Engineer: Which surface of the target does the binder cover?

Analyst: The target is 50S ribosomal protein L22 from Spirochaetota. The binder, a 72-residue minibinder with two helices, lies across a patch of strands and loops and the end of a neighbouring helix. Every structure here, and every gain, loss or lack of change, is a computed estimate rather than a measurement.

Engineer: The target sequence is: MKSRAIEKFIRVSQSKVLRYSREIPPGTLLNDAINRLTFINTKGAKVVKKALESAKANMINIATTHNIDVDDSTFTVEKVSVLKAPSYRRLRPRGRGHADIIQKRNSHIVVEVSDERSKKGEARGN

The starting binder is: MSPEDRRQLRILLRFKLEANQENRENLAIIRRRIAASGGARRARFERVERTDLRLIAKRERGIAEIRAMLAQ

The predicted pose of the binder on its target:
């Protein structure tokens, strides 16, 4: 079964998350990646872990839809991409003819997962 | 917004559009499974349907936000 992906909005800057994408080279087993991030107690690692867990659930749901028997122990991570999300600009009133612009840095995590070892159950048509 | 920020938003937009099309195709399949099923099997497929609907709706909101930002 080919790549399945999930994207998540996160309230963490791209740079703070990118280091954890390098801890997960392409082909890493999905459950190993999740376990590895479980031991890293930072916000960046936690949000990557949650994205990986969401991708696992999505793969299982797609397999169920297609009546494919899958074992999540064979899922592999093909890519973890971190993209900048739109910054929210907010004017902070100062009351002196000035307004500060506050910029909140956000990101999207895109995770692509594959299962080339999955078995296809015996299915009729569609 | 910078040219690089625009590029990254366009990449994300394309990904969200493709993911939603994939989920809509799966939704059509799961609905046929639901119609042909009963009992626990039907309940399992109905849970998958609800998940697909939530994902699609969430992505539509994100798509609209990105399009609004790109129009500025």
């Amino acid at each position: 079964m080919k790549s399945r992906a999930i994207e998540k909005f996160i309230r963490v800057s791209q740079s703070k998350v990118l280091r954890y994408s390098r801890e997960i080279p392409p082909g890493t087993l999905l459950n190993d990646a999740i376990n590895r991030l479980t031991f890293i107690n930072t916000k960046g690692a936690k949000v990557v872990k949650k994205a990986l867990e969401s991708a696992k659930a999505n793969m299982i749901n797609i397999a169920t839809t297609h009546n494919i028997d899958v074992d999540d122990s064979t899922f592999t991570v093909e890519k973890v991409s971190v993209l900048k999300a739109p910054s929210y600009r907010r004017l902070r009133p100062r009351g002196r003819g000035h307004a500060d612009i506050i910029q909140k840095r956000n990101s999207h995590i895109v995770v692509e997962v594959s299962d080339e070892r999955s078995k296809k159950g015996e299915a009729r048509g569609n | 917004m910078s040219p690089e920020d625009r590029r990254q938003l366009r990449i994300l937009l394309r990904f969200k559009l493709e993911a939603n099309q994939e989920n809509r195709e799966n939704l059509a399949i799961i609905r046929r499974r639901i119609a042909a099923s009963g009992g626990a099997r039907r309940a399992r497929f109905e849970r998958v349907e609800r998940t697909d609907l939530r994902l699609i709706a969430k992505r539509e909101r994100g798509i609209a936000e990105i399009r609004a930002m790109l129009a500025q």

One design swaps I to Q at position 29, where the binder's first helix rests on the target's T65. What happens?

Analyst: Predicted affinity falls, and the binder has no reliable placement. A polar amide may be a poor substitute for isoleucine against the threonine's methyl group.

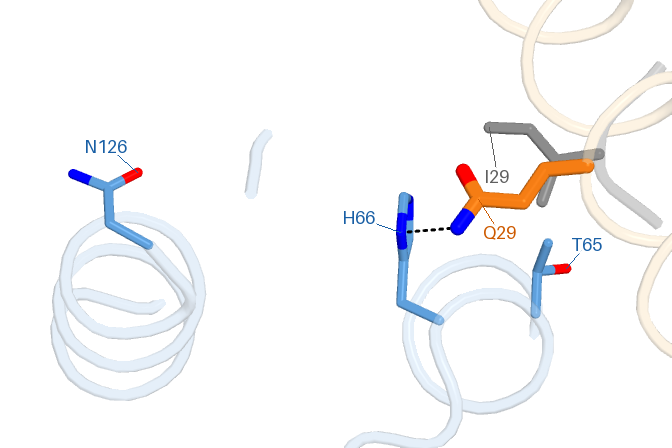
I to Q at position 29 near target T65 and H66, with the old side chain gray, the new one orange and target residues blue. Only one of the repeated predictions is pictured each time, with dashes for its possible hydrogen bonds; the text goes by what most predictions agree on, which may be fewer bonds.

Engineer: What about R to F at position 33 with R to K at position 59? Binder R33 hydrogen-bonds to the backbone of target T65, and R59 forms a salt bridge with target E7.

Analyst: The pair ranks lower than the start, with an uncertain pose. Phenylalanine cannot donate that hydrogen bond and lysine has less reach than arginine, so either could be responsible.

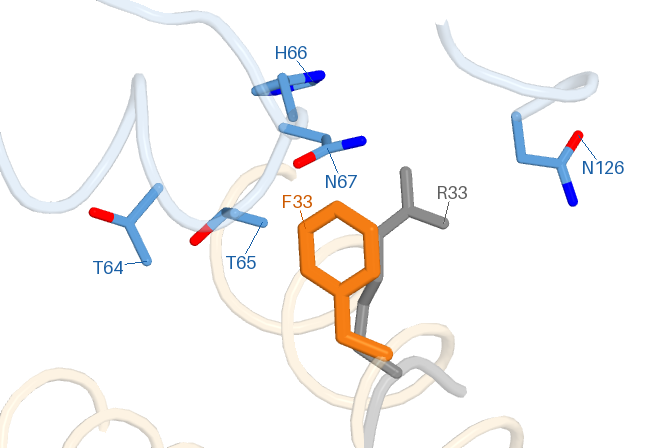
R to F at position 33, overlaid on the earlier pose, near target T65 and H66.

Engineer: And I to L at position 29, at the contact with target T65?

Analyst: This ranks lower too, without a dependable pose. Since both leucine and glutamine fall short, isoleucine's branched shape may matter beyond its hydrophobicity.

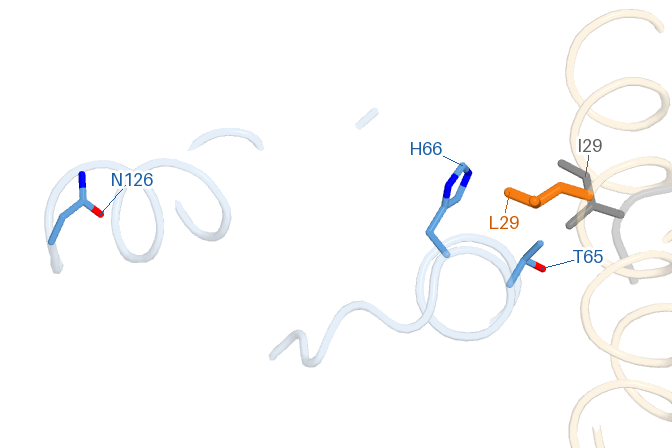
I to L at position 29 beside target T65 and H66.

Engineer: Take L to W at position 12 with R to M at position 44. Binder L12 touches target L83 and H108, while R44 lies against target T64.

Analyst: Predicted affinity drops, and the placement is unresolved. Tryptophan may crowd the strands, or the lost arginine may matter; this design cannot separate them.

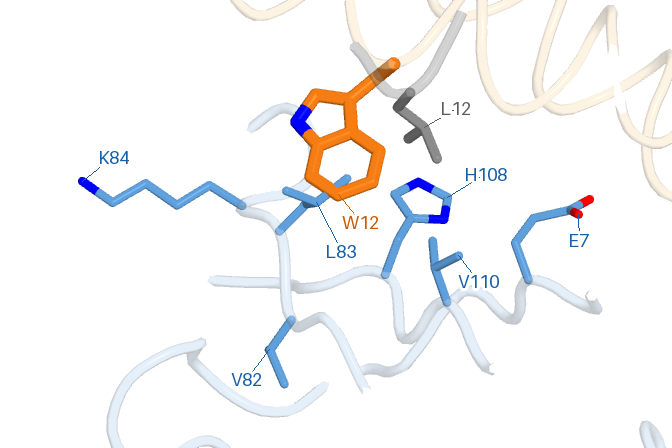
L to W at position 12, overlaid on the earlier pose, near target L83 and H108.

Engineer: How does V to E at position 48 fare? The valine, on the binder's second helix, meets target N61 and T64.

Analyst: It ranks below the start, and no trustworthy pose emerges. Burying a carboxylate against uncharged residues is probably costly.

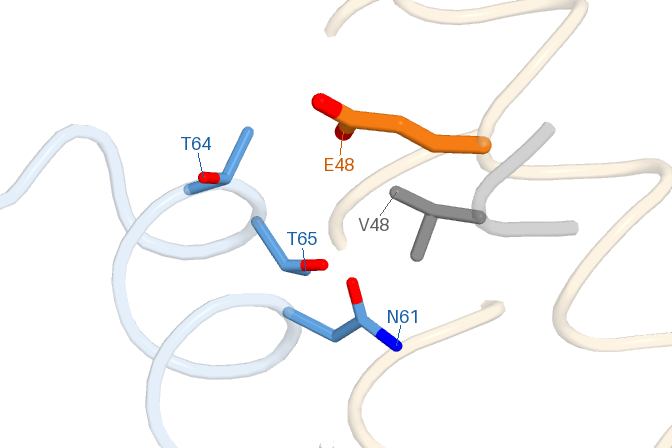
V to E at position 48 beside target N61 and T64.

Engineer: What of Q to N at position 8? The binder's glutamine touches target K84 and hydrogen-bonds to its backbone.

Analyst: Predicted affinity rises sharply, making this the running best. N8 keeps the hydrogen bond and now contacts target L83. The pose shifts: binder E4 gains target K84, L12 gains target I6, and L9 moves from target P86 to F9, while binder E22 loses its salt bridge to target R4. The shorter amide plausibly lets the helix settle closer to the strand.

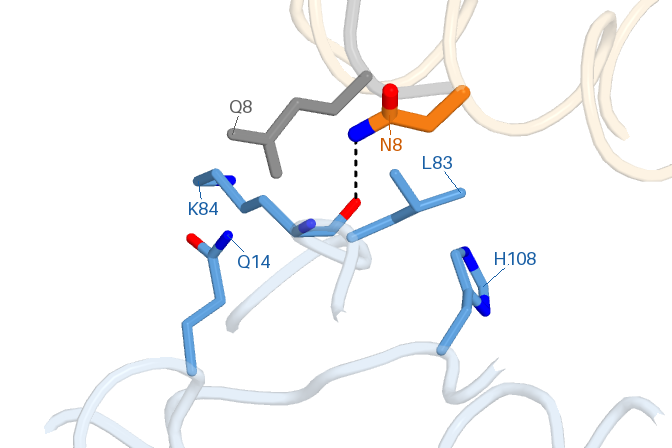
Q to N at position 8 beside target L83, K84 and H108.

Engineer: With N8 carried forward, consider R to V at position 33. The arginine lies against target T65 and bonds to its backbone.

Analyst: The design ranks far lower, and its pose is unreliable. Valine offers neither the length nor the hydrogen-bond donor this contact seems to need.

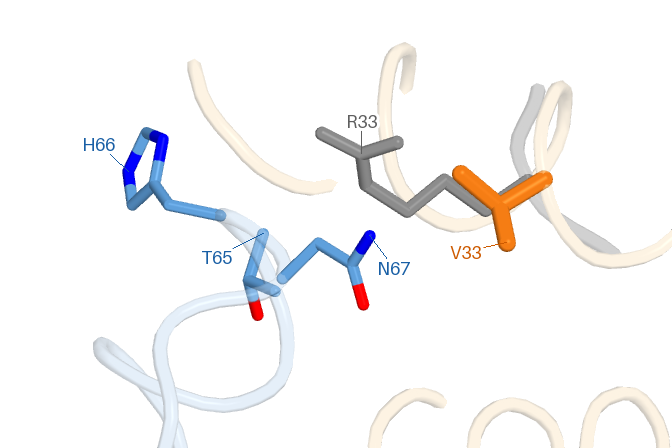
R to V at position 33, overlaid on the earlier pose, near target T65 and H66.

Engineer: Suppose we pair N to G at position 23 with E to D at position 65. Binder N23 grazes target N58; binder E65 forms a salt bridge with target K8 and touches F9.

Analyst: Predicted affinity falls. G23 makes no lasting contact, and D65 keeps the salt bridge but loses F9. Binder E4, F15 and K16 also lose contacts with target K84, R4 and K8, respectively. Glycine may loosen the helix, or aspartate may be too short.

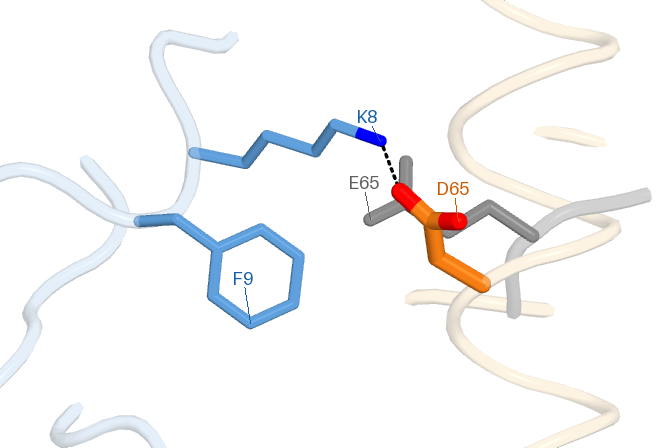
E to D at position 65 beside target K8 and F9.

Engineer: And L to F at position 12, also with E to D at position 65? Binder L12 now sits on target I6 and H108, and E65 on target K8 and F9.

Analyst: That ranks far below the running best, with no credible placement. Both designs with an aromatic at position 12 lose ground, which suggests crowding, although neither tests it alone.

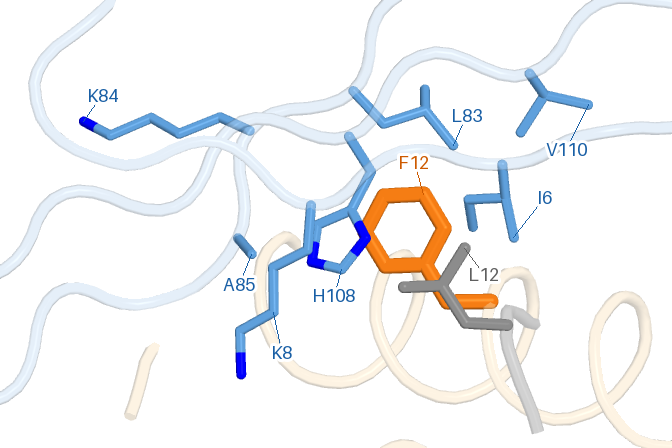
L to F at position 12 among target I6, L83 and H108.

Engineer: What does N to L at position 8 do? The asparagine contacts target L83 and bonds to the backbone of K84.

Analyst: Predicted affinity falls steeply, and the pose becomes uncertain. Leucine is similar in size but its side chain cannot hydrogen-bond, so the amide appears important.

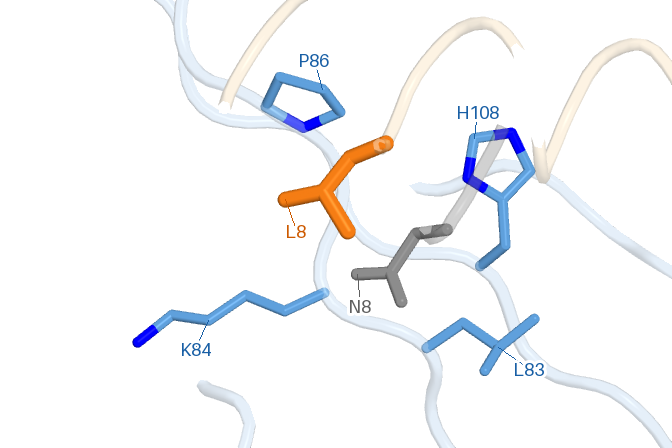
N to L at position 8 beside target L83 and K84.

Engineer: How about R to E at position 44, where the binder leans on target T64?

Analyst: It ranks much lower and lacks a convincing pose. The swap shortens the side chain and reverses its charge, but contact with a neutral threonine does not explain so large a loss.

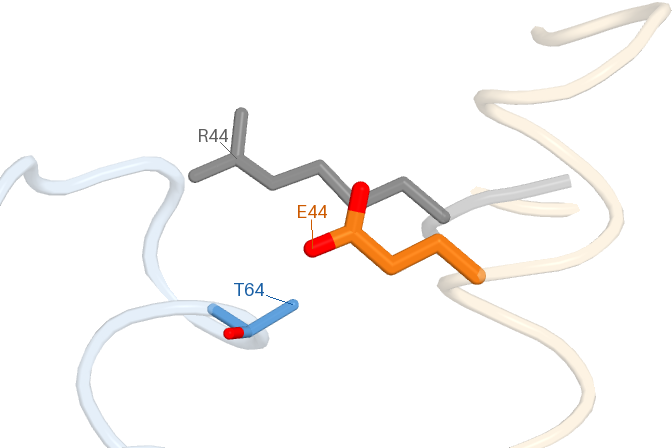
R to E at position 44 beside target T64.

Engineer: Consider N to E at position 8 with F to E at position 15. Binder N8 engages target L83 and K84, and F15 covers target R4, I6 and V110.

Analyst: There is a large fall in predicted affinity, and the placement is in doubt. One glutamate removes a hydrogen-bond donor and the other puts charge on a mostly hydrophobic patch. Either could be to blame.

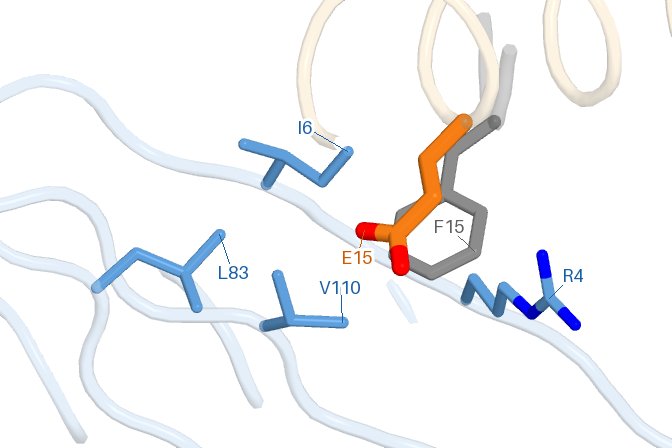
F to E at position 15 near target R4, I6 and V110.

Engineer: And R to L at position 44, against target T64?

Analyst: This ranks lower. L44 still touches T64, and binder E22 regains its salt bridge to target R4, but binder L12, K16 and E65 lose target I6, K8 and F9, respectively. Touching T64 seems insufficient; arginine's length or polar tip may help position the whole binder.

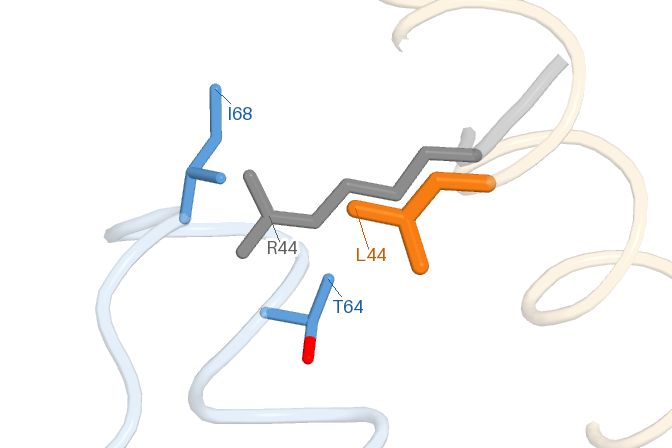
R to L at position 44 near target T64 and I68.

Engineer: What follows from K to Y at position 16 with L to Q at position 55? Binder K16 lies on target I6 and K8, and L55 only brushes target N58.

Analyst: Predicted affinity rises, and this becomes the running best. Y16 keeps the lysine's partners, while Q55 hydrogen-bonds to N58. Binder I11 gains target L83 and R33 bonds to the backbone of target H66, though binder F15 loses target I6 and E65 loses target F9. Removing a positive charge beside K8 may help, as may pairing amides at N58, but the credit cannot be divided.

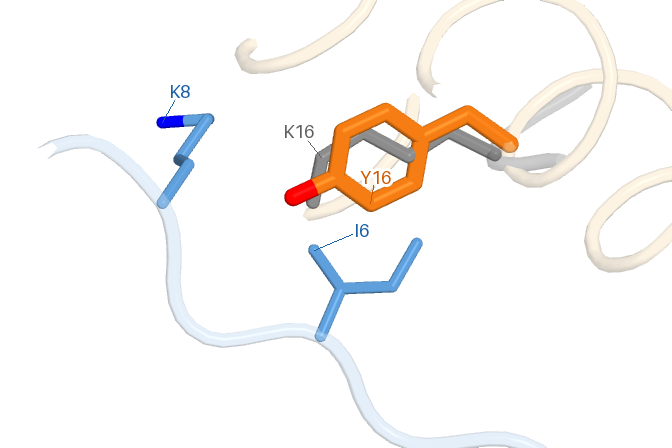
K to Y at position 16 beside target I6 and K8.

Engineer: Keeping N8, Y16 and Q55, what about R to I at position 59? The arginine now only skims target R4 and N58.

Analyst: The design ranks lower, and I59 has no persistent target contact. Such faint contacts hardly explain the loss; isoleucine may simply suit the helix less well.

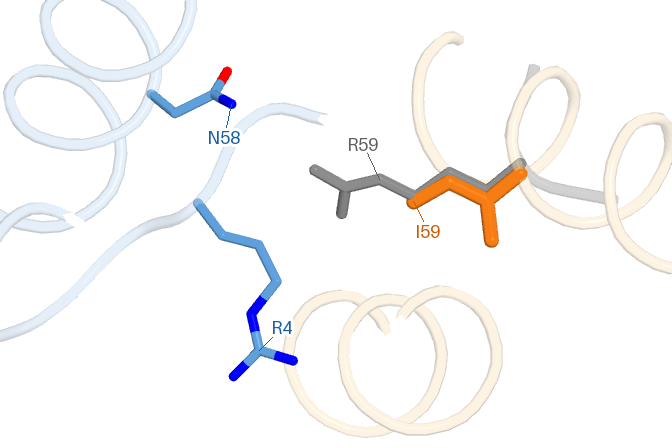
R to I at position 59 near target R4 and N58.

Engineer: And F to L at position 15, where the binder's ring touches target R4 and V110?

Analyst: It ranks higher and takes over as the running best. L15 keeps those partners and adds target I6. Binder E65 regains target F9, while the I11 contact with target L83 and the R33 bond to target H66 disappear. A smaller hydrophobic side chain probably nests better on these strands.

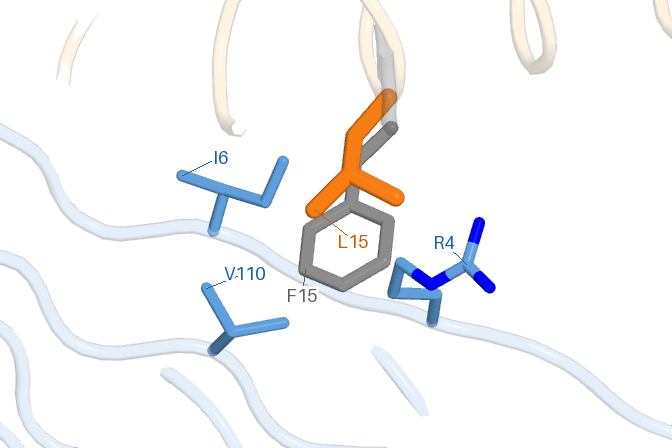
F to L at position 15 against target R4, I6 and V110.

Engineer: With L15 retained, take R to M at position 33. The arginine touches target T65 and H66 and bonds to the backbone of T65.

Analyst: Predicted affinity declines, and M33 keeps no stable hold on the target. Methionine is long but, like valine and phenylalanine, has no side-chain donor, which points to the hydrogen bond as the likely requirement.

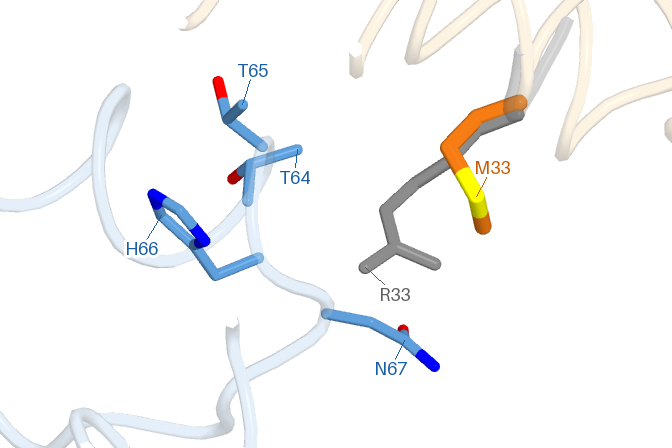
R to M at position 33 near target T65 and H66.

Engineer: What about D to A at position 5? The binder's aspartate forms a salt bridge with target K84 and touches P86.

Analyst: Predicted affinity is essentially unchanged, so the running best keeps D5. A5 still touches P86, and binder M69 joins it there. The K84 salt bridge goes, as does one between binder E18 and target R4, so these charge pairs may add little or be offset by the new packing.

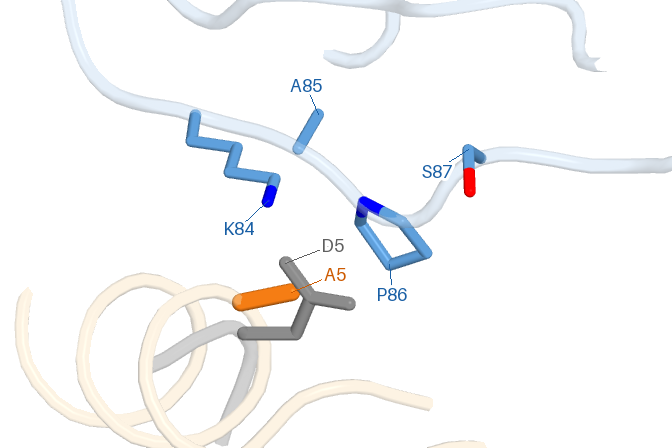
D to A at position 5 beside target K84 and P86.

Engineer: And S to V at position 2 with N to H at position 26? Binder S2, in the N-terminal loop, grazes target K84; N26 touches target T65 and hydrogen-bonds to H66.

Analyst: Together they rank lower. V2 remains marginal, while H26 contacts target I62 and T65 but loses the H66 bond. Binder M1 leaves target P86, and R33 stops packing against T65. The lost bond is a plausible cause, though neither swap is isolated.

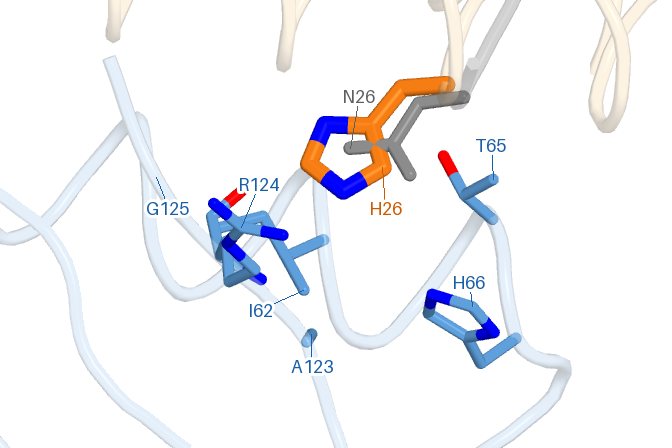
N to H at position 26 near target I62, T65 and H66.

Engineer: Which design is best overall?

Analyst: The one combining Q to N at position 8, F to L at position 15, K to Y at position 16 and L to Q at position 55. It ranks far higher than the start, and its interface is predicted with confidence. Its sequence is: MSPEDRRNLRILLRLYLEANQENRENLAIIRRRIAASGGARRARFERVERTDLRQIAKRERGIAEIRAMLAQ

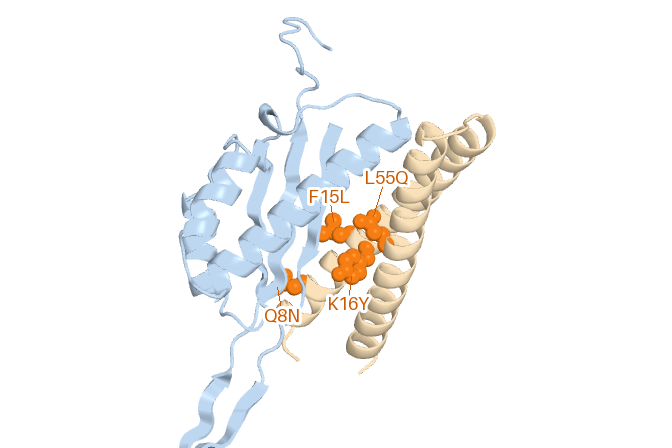
The final complex, with the target pale blue, the binder pale orange and side chains that differ from the start as orange spheres.

Engineer: So what does this target want from a binder?

Analyst: On the strands, the predictions favor a short amide at binder position 8, bonding to the backbone of target K84, and leucine at position 15 over target I6 and V110. Leucine also seems suitable at position 12, against target H108. Binder Y16 beside target K8 and Q55 at target N58 are favored as a pair.

At the target's helix end, they favor binder I29 on T65, R33 bonding to that residue's backbone, and R44 and V48 on T64, with weaker evidence for N26 at target H66. Binder R59 is worth keeping, whereas the charge at position 5 looks optional.

They argue against acids at binder positions 44 and 48, and against nonpolar replacements for N8, R33 or R44. Aromatics at position 12, glutamate at 15 and aspartate at 65 also look risky, though each appears only alongside another swap.